# Editing a nanobody against Caspase-1-A

The target is Caspase-1-A from Percomorphaceae, possibly a single domain of it: MAATLMENRTRFVDRCSKEVINQLLDDLLLDGIINDGEKESILEENNSRADKARNLIDVVRMKGDVPSMALINHLQQRDPMLHALLLGL

The starting binder is a 116-residue nanobody (VHH): EVQLVESGGGLVQAGGSLRLSCAASGSISGARILGWYRQAPGKQRVVVASILRGGTLLYSNSVKGRFTISRDNAKNTVYLQMNSLKPEDTAVYYCWLLTSDDDEYWGQGTQVTVSS

Predicted structure:
Amino acid sequence: MAATLMENRTRFVDRCSKEVINQLLDDLLLDGIINDGEKESILEENNSRADKARNLIDVVRMKGDVPSMALINHLQQRDPMLHALLLGL
Amino acid sequence: EVQLVESGGGLVQAGGSLRLSCAASGSISGARILGWYRQAPGKQRVVVASILRGGTLLYSNSVKGRFTISRDNAKNTVYLQMNSLKPEDTAVYYCWLLTSDDDEYWGQGTQVTVSS
């Protein structure tokens, strides 16, 4: 799952909307995948949508396979078209 | 510190069922993430199922619809119900726990062998 995110990093960064980024951060916070400090860091340290998306996917994939699986699962709910594109579905 | 001990593995025919248990020596009520991994011969250890802090259940695509993860906080136990078992499910199954302090704990593993 982490490898899948790395292989599709560019597509995620290019296509993930500002609204979906915020939704995913909230989903991951509720899951315990990220904490409040990490969410704030992603939002405050990155001014552009693309940089926020880049930081989000990198933080999650570097945490391992369970966090990566959680992101992919939430993306299916928040943006099914992007989810299908990343998984080749 | 937490020690994890798996049980319930064994030999089963394809189509059969097993229930794995993972007993923890300490409380699991504060765990951030609980899960099961498996390692097939000659392969890397991979995630099978997980319970996240918010109660979200995650399953790998290969086990969705067949396996169910659950927990009993009073017994400090995590379960994996495995139904419709296939030879491809043959592996050592490991219980895994991640604490709020990002400390990882692993069980010693239990062998599951599914014969055709």
């Amino acid at each position: 799952m982490a490898a899948t995110l790395m292989e599709n990093r560019t597509r995620f960064v290019d296509r993930c909307s500002k609204e979906v980024i915020n939704q995913l951060l909230d989903d991951l916070l509720l899951d315990g995948i990220i904490n409040d400090g990490e969410k704030e860091s992603i939002l405050e340290e990155n001014n552009s949508r693309a940089d926020k998306a880049r930081n989000l996917i990198d933080v999650v994939r570097m945490k391992g396979d369970v966090p990566s699986m959680a992101l992919i699962n939430h993306l299916q709910q928040r943006d099914p078209m992007l989810h299908a594109l990343l998984l080749g579905l | 510190e937490v020690q994890l001990v798996e049980s319930g593995g064994g030999l089963v025919q394809a189509g059969g069922s097993l229930r794995l248990s993972c007993a923890a020596s300490g409380s699991i009520s504060g765990a951030r993430i609980l899960g099961w991994y498996r390692q097939a011969p000659g392969k890397q250890r991979v995630v099978v199922a997980s319970i996240l802090r918010g109660g979200t259940l995650l399953y790998s695509n290969s086990v969705k619809g067949r396996f169910t993860i659950s927990r009993d906080n009073a017994k400090n136990t995590v379960y994996l119900q495995m139904n419709s078992l296939k030879p491809e499910d043959t592996a050592v199954y490991y219980c895994w726990l991640l604490t709020s302090d990002d400390d990882e704990y692993w069980g010693q593993g239990t062998q599951v062998t599914v014969s055709s």

The site consists of helical residues around the target's Asp31, Val66, Met69, Ala70 and Asn73, together with a loop holding its Gly32 and Ile33. The binder's Ile33, Tyr37, Val47, Ser50 and Trp96 gather around Val66, while CDR2 lies against Asp31 and the Met69 to Asn73 stretch. Numbering is sequential along each chain and follows no antibody scheme.

None of these binders has been made or tested; all structures and binding effects are computed. Each mutant is built from and compared with the reference, the best design so far.

## Gly54Asn

The binder's Gly54, in CDR2, only grazes the target's Leu30. The predicted effect of Gly54Asn on binding is a reduction, so the reference stays. The mutant has no reliable pose, which leaves the cause unexplained.

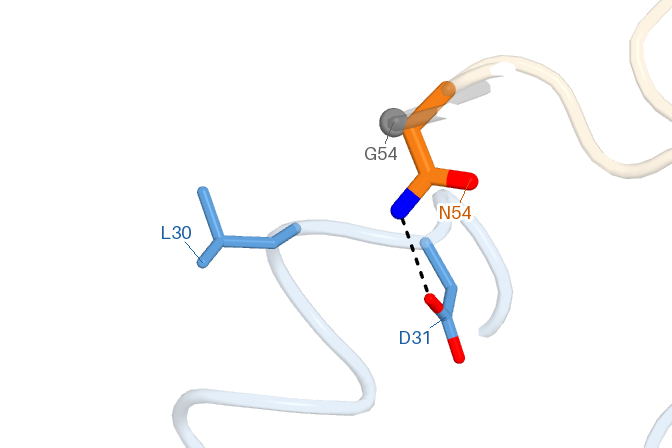
Gly54Asn beside the target's Leu30 and Asp31, with the old side chain gray, the new one orange and target residues blue. Only one of the repeated predictions is pictured each time, with dashes for its possible hydrogen bonds; the description keeps to bonds found in a majority of the models.

## Arg32Glu, Leu52Arg and Leu58Thr

Arg32, in the binder's CDR1, rests on the target's Gly32 and hydrogen-bonds to its backbone. In CDR2, Leu52 lies against the target's Asp31, and Leu58 covers its Met69, Ala70 and Asn73. Together these edits are predicted to be detrimental to binding, and they are dropped. No dependable pose emerges, and no single edit can be blamed.

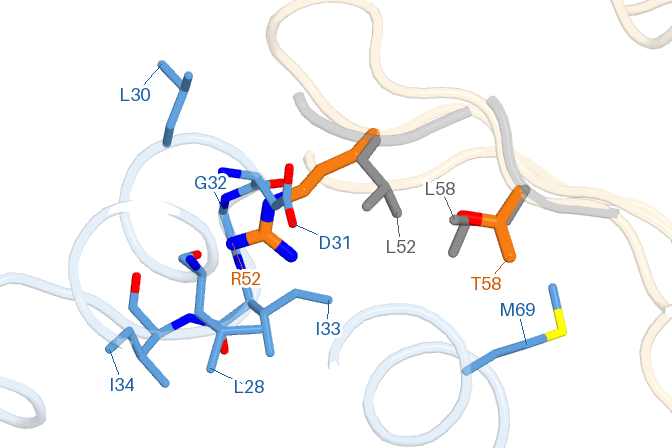
Leu58Thr and Leu52Arg laid onto the reference pose, near the target's Asp31, Ile33 and Met69.

## Leu98Lys

Leu98, in the binder's CDR3, has no lasting contact with the target. Leu98Lys leaves the predicted hold tighter, and this mutant becomes the reference. The new lysine only brushes the target's Lys63, too little to explain the gain. A charged side chain may simply suit a position where leucine had no target surface to cover.

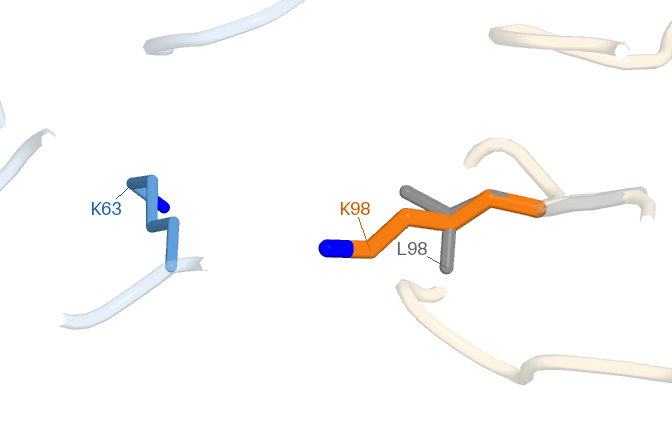
Leu98Lys near the target's Lys63.

## Thr56Asn

In this reference, Thr56 of the binder's CDR2 lightly touches the target's Asp31 and Asn73. With Thr56Asn, the reference is expected to be roughly matched as a binder, and it is kept. Asn56 hydrogen-bonds to Asp31, but the binder's Leu58 loses its packing on Asn73, so the changes may cancel.

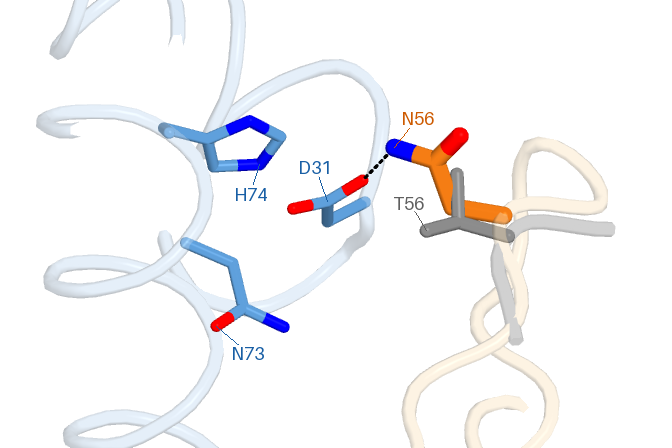
Thr56Asn with the target's Asp31, Asn73 and His74.

## Leu52Tyr

The binder's Leu52 sits against the target's Asp31. The computed effect of Leu52Tyr on binding is a large reduction, and leucine stays. The mutant cannot be placed with confidence; a rigid aromatic ring may fit poorly in the space leucine fills.

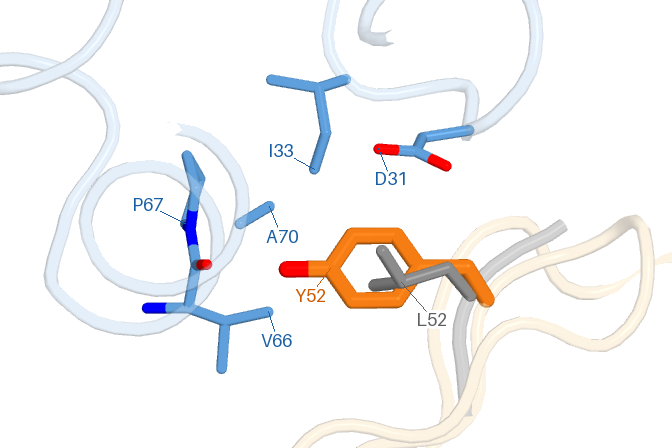
Leu52Tyr laid onto the reference pose, near the target's Asp31, Ile33 and Val66.

## Leu52Gln

Glutamine puts a polar amide where the binder's Leu52 meets the target's Asp31. Leu52Gln is predicted to be strongly detrimental relative to the reference and is discarded. Its pose is uncertain. Glutamine is close to leucine in size, so nonpolar character or shape probably matters as well as bulk.

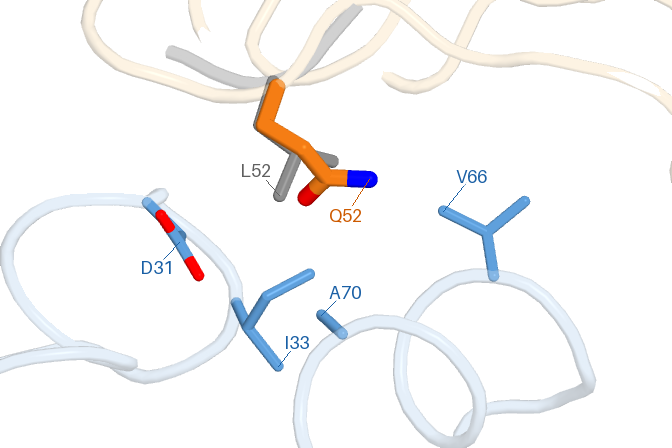
Leu52Gln overlaid on the reference pose, with the target's Asp31, Ile33 and Ala70.

## Ile33Leu

The binder's Ile33, in CDR1, skims the target's Ile33 and Val66. Ile33Leu leaves the modelled hold about as it was, and isoleucine is retained. Leu33 settles against the target's Ile33, suggesting that either isomer can serve this nonpolar patch.

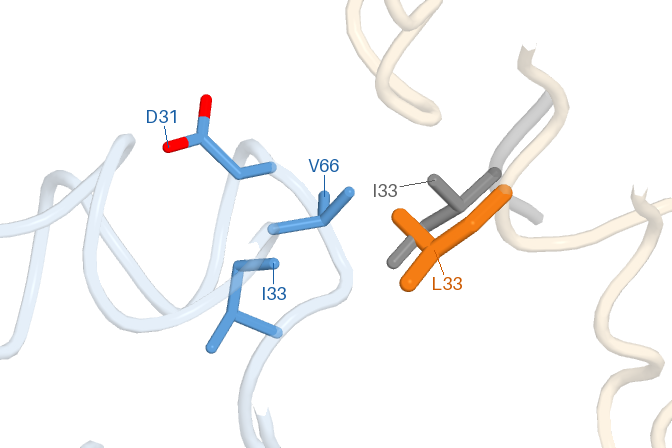
The binder's Ile33Leu beside the target's Asp31, Ile33 and Val66.

## Lys98Leu, Thr99Ser and Asp102Asn

In the binder's CDR3, Lys98 brushes the target's Lys63, while Thr99 and Asp102 make no persistent contact. Against this mutant, the reference is predicted to be by far the better binder, and it stays. No trustworthy pose results. Undoing the helpful Leu98Lys plausibly contributes, but the other edits may share the cost.

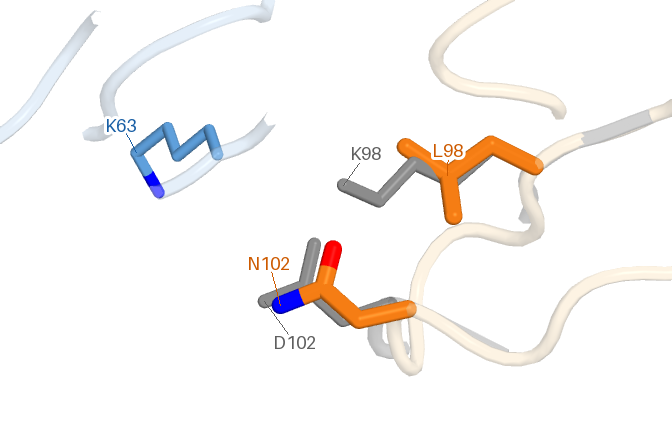
Lys98Leu and Asp102Asn near the target's Lys63.

## Leu52Asp

Aspartate replaces the binder's Leu52, which leans on the target's Asp31. The predicted effect on binding is a steep reduction, so the edit is dropped. With no reliable pose, the reason is an inference: the edit removes a nonpolar side chain and may bring two negative charges together.

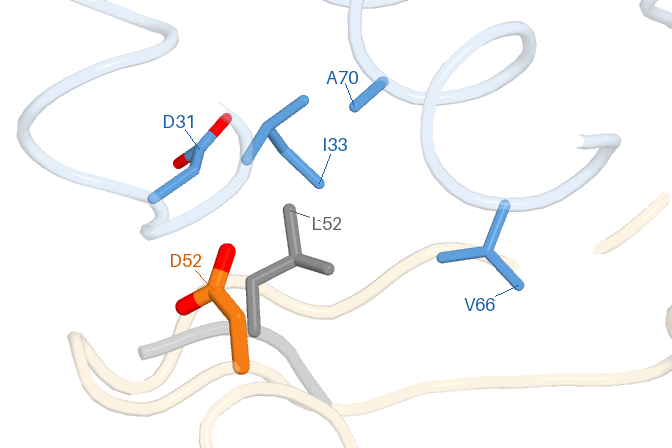
Leu52Asp laid onto the reference pose, near the target's Asp31, Ile33 and Val66.

## Leu52Gly

Glycine removes the side chain with which the binder's Leu52 meets the target's Asp31. Leu52Gly is expected to be highly detrimental to binding and is not kept. The pose is unresolved. Glycine adds neither bulk nor charge, so leucine probably contributes packing of its own, although extra loop flexibility could also hurt.

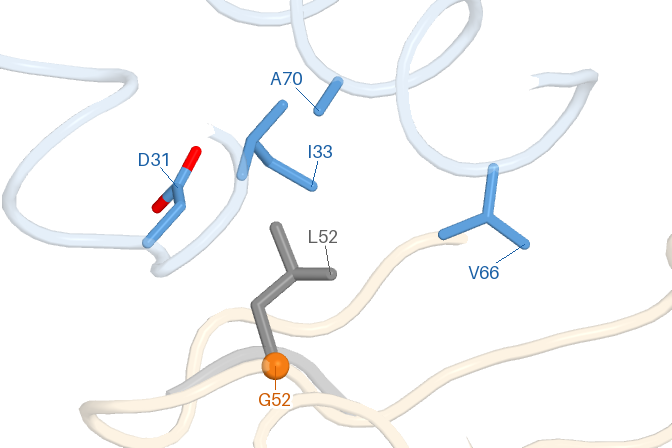
Leu52Gly overlaid on the reference pose, with the target's Asp31, Val66 and Ala70.

## Leu58Phe

The binder's Leu58 spans the target's Met69, Ala70 and Asn73. Leu58Phe leaves the predicted hold much looser, and the reference stands. No convincing pose is found. Phenylalanine is hydrophobic too, so its broad, stiff ring may be the wrong shape for this helix surface.

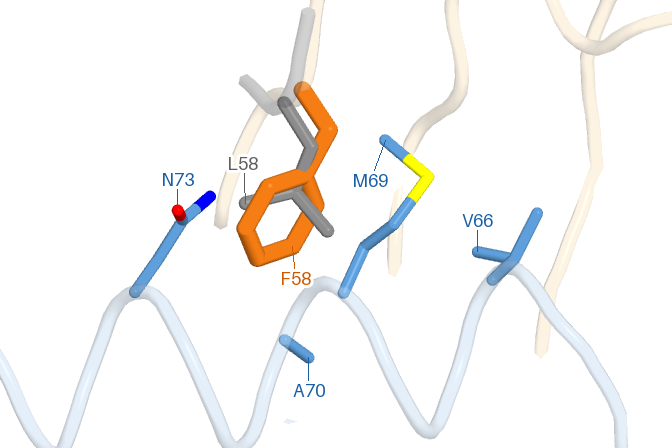
Leu58Phe with the target's Val66, Met69, Ala70 and Asn73.

## Leu52Arg

Here arginine alone replaces the binder's Leu52, next to the target's Asp31. The reference is predicted to remain much the better binder and is kept. The mutant has no settled pose. An opposite charge might seem attractive beside an aspartate, but it apparently cannot substitute for leucine's compact, nonpolar fit.

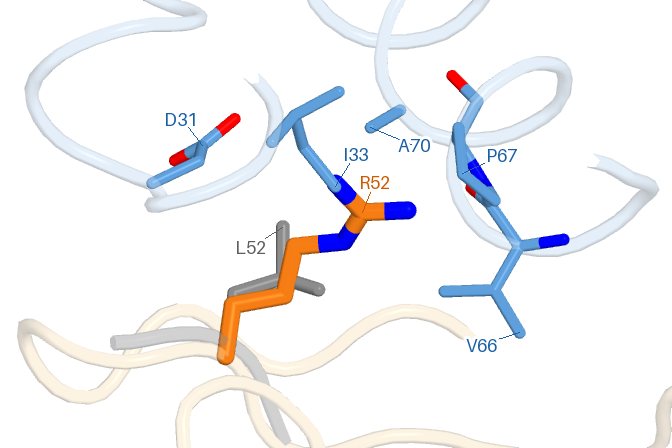
Leu52Arg laid onto the reference pose, near the target's Asp31, Ile33 and Pro67.

## Leu58Pro

Proline replaces the binder's Leu58 over the target's Met69, Ala70 and Asn73. The modelled effect on binding is a large reduction, so leucine stays. The pose is unreliable. Proline has less reach and no backbone NH, so it may both lose packing and distort the binder's strand.

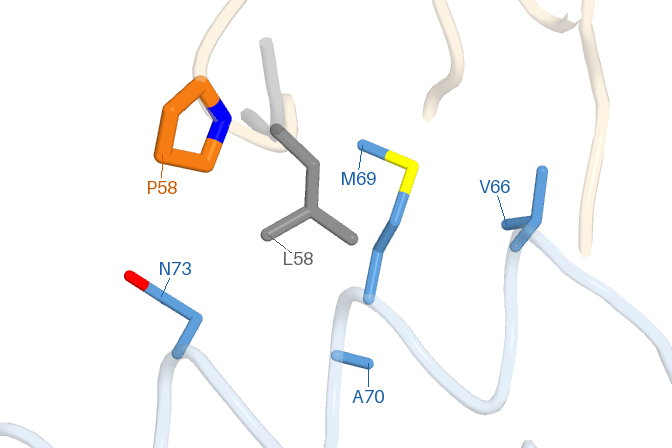
Leu58Pro with the target's Val66, Met69, Ala70 and Asn73.

## Arg32Tyr, Leu52Ile and Thr56Ile

The binder's Arg32 hydrogen-bonds to the backbone of the target's Gly32, Leu52 lies on the target's Asp31, and Thr56 grazes its Asp31 and Asn73. The combination is predicted to be very detrimental and is discarded without a credible pose. Position 52 is a suspect, given its history, but isoleucine there is not tested alone.

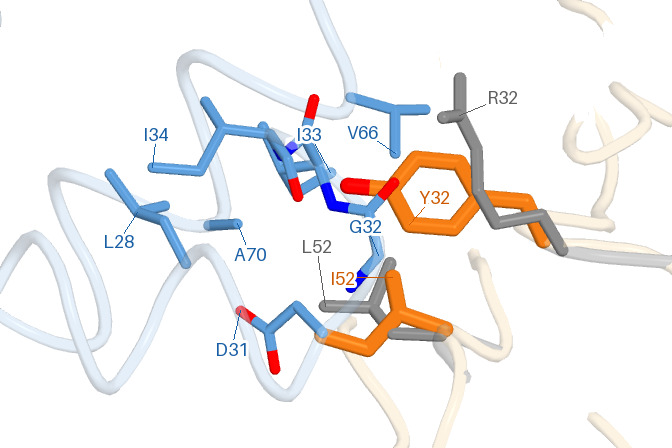
Leu52Ile and Arg32Tyr overlaid on the reference pose, near the target's Asp31, Gly32 and Ile33.

## Arg32Lys

The binder's Arg32 rests on the target's Gly32 and bonds to its backbone. Arg32Lys leaves the computed hold tighter and gives a new reference. Lys32 only skims the target's Asp31 and Gly32, while the binder's Leu52 gains packing on the target's Ile33. The binder's Tyr37 loses the target's Val66, and its Arg53 loses both packing on Gly32 and a hydrogen bond to the target's Leu29 backbone. These contacts do not readily explain the gain, though a slimmer positive side chain may let the loops settle differently.

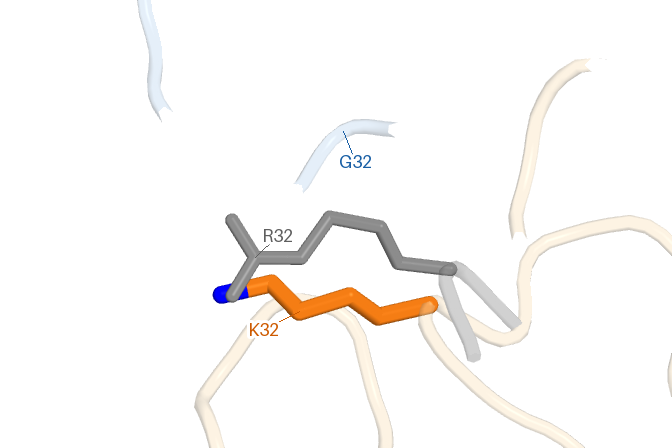
The binder's Arg32Lys beside the target's Gly32.

## Ser50Arg

Ser50, in the binder's CDR2, lightly touches the target's Val66. With Ser50Arg, the reference is expected to be the far better binder, so serine stays. No firm pose emerges. A long, charged side chain probably finds no room among the residues surrounding this valine.

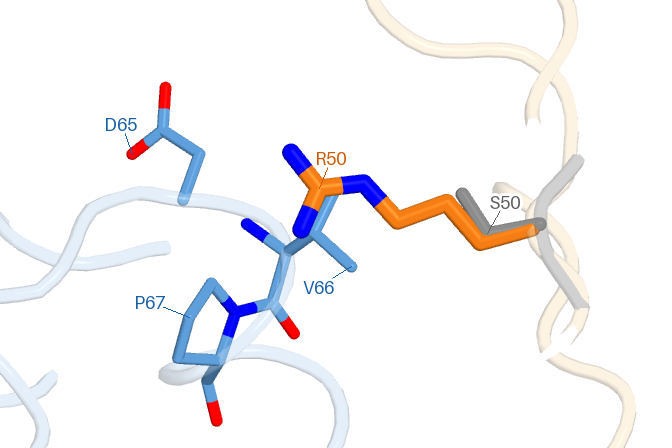
Ser50Arg laid onto the reference pose, near the target's Asp65, Val66 and Pro67.

## Gly54Asn with Lys32 and Lys98 in place

The binder's Gly54 still just grazes the target's Leu30. The predicted effect of Gly54Asn is now an improvement, and the mutant becomes the reference. Asn54 hydrogen-bonds to the Leu30 backbone, while the binder's Arg53 loses its backbone bond to the target's Asp31. The binder's Val47 and Asn61 gain packing on the target's Asp65 and Leu87, respectively, and its Tyr59 backbone bonds to the target's Asn73.

The same edit scored worse in the starting design. One or both lysines presumably position the loop so that the amide can reach a partner, so an edit's value can depend on its background.

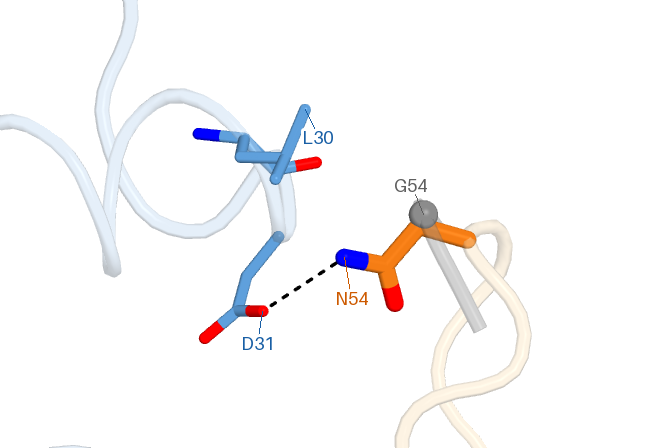
Gly54Asn beside the target's Leu30 and Asp31.

## Ile33Arg, Leu58Ile and Tyr59Phe

The binder's Ile33 lies against the target's Val66, Leu58 covers the target's Met69, Ala70 and Asn73, and the Tyr59 backbone bonds to that Asn73. These edits are predicted to be severely detrimental and are dropped. The pose is indeterminate. A charge beside Val66 or altered branching at position 58 could be responsible, but neither is isolated.

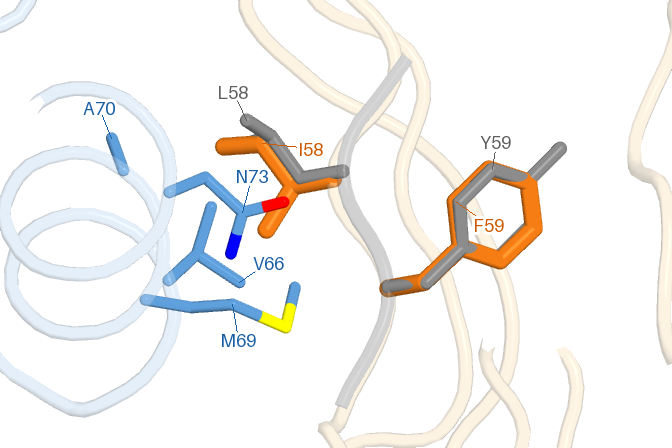
Leu58Ile and Tyr59Phe overlaid on the reference pose, near the target's Met69, Ala70 and Asn73.

## Leu58Met, Asp101Ser and Glu104Asp

The binder's Leu58 contacts the target's Met69, Ala70 and Asn73, while Asp101 and Glu104 in CDR3 have no stable target partner. The edits leave the predicted hold tighter, and all are carried forward. Met58 keeps Met69 and Ala70, and Ser101 and Asp104 still make no lasting contact.

The pose shifts: the binder's Lys32 now rests on the target's Gly32 and Ile33 and bonds to the latter's backbone. The binder's Val47 loses the target's Asp65 and Met69, and Tyr59 loses its bond to Asn73. Flexible methionine may adapt well to the helix, but no edit can be credited individually.

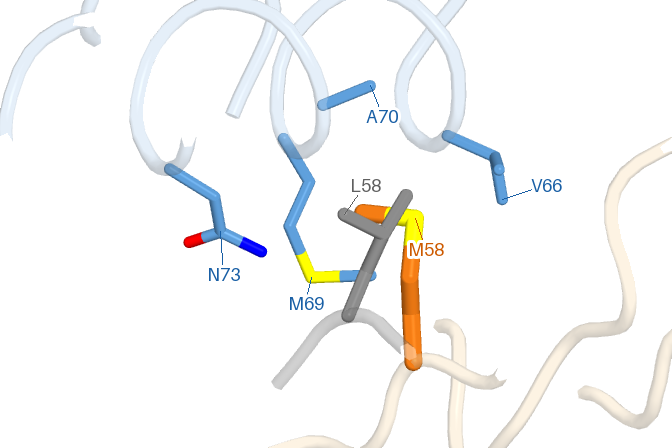
Leu58Met with the target's Val66, Met69, Ala70 and Asn73.

## The resulting design

The best design carries Arg32Lys, Gly54Asn, Leu58Met, Leu98Lys, Asp101Ser and Glu104Asp. It is predicted to bind far better than the start, with moderate confidence in the modelled interface.

Its sequence is: EVQLVESGGGLVQAGGSLRLSCAASGSISGAKILGWYRQAPGKQRVVVASILRNGTLMYSNSVKGRFTISRDNAKNTVYLQMNSLKPEDTAVYYCWLKTSSDDDYWGQGTQVTVSS

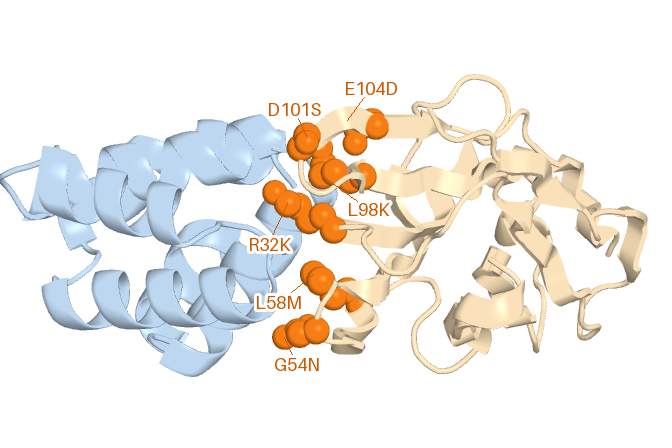
The whole final complex, with the target pale blue, the binder pale orange and side chains that differ from the start as orange spheres.

## What this target wants

The predictions favor close packing around the target's Val66, supplied by the binder's Ile33, Val47, Ser50 and Trp96. Leucine also serves at position 33, and position 50 probably needs to stay small. Against the target's Asp31, they favor Leu52 over every replacement tried. Over the target's Met69 and Ala70, position 58 appears to need a flexible nonpolar side chain, leucine or methionine.

Polar contacts surround this core. The binder's Lys32 bonds to the target's Ile33 backbone, and Asn54, favored only with both lysines present, bonds to the target's Leu30 backbone and Asp31. At the target's Lys63, the binder's Lys98 bonds to the backbone and Asp102 forms a salt bridge. Some like charges remain close: the binder's Lys32 near Lys63, and its Asp102 near the target's Glu38.

The predictions argue against arginine at position 50, against aromatic, polar or charged residues or glycine at 52, and against phenylalanine or proline at 58. They favor preserving the shape of the core while adjusting the polar residues around it.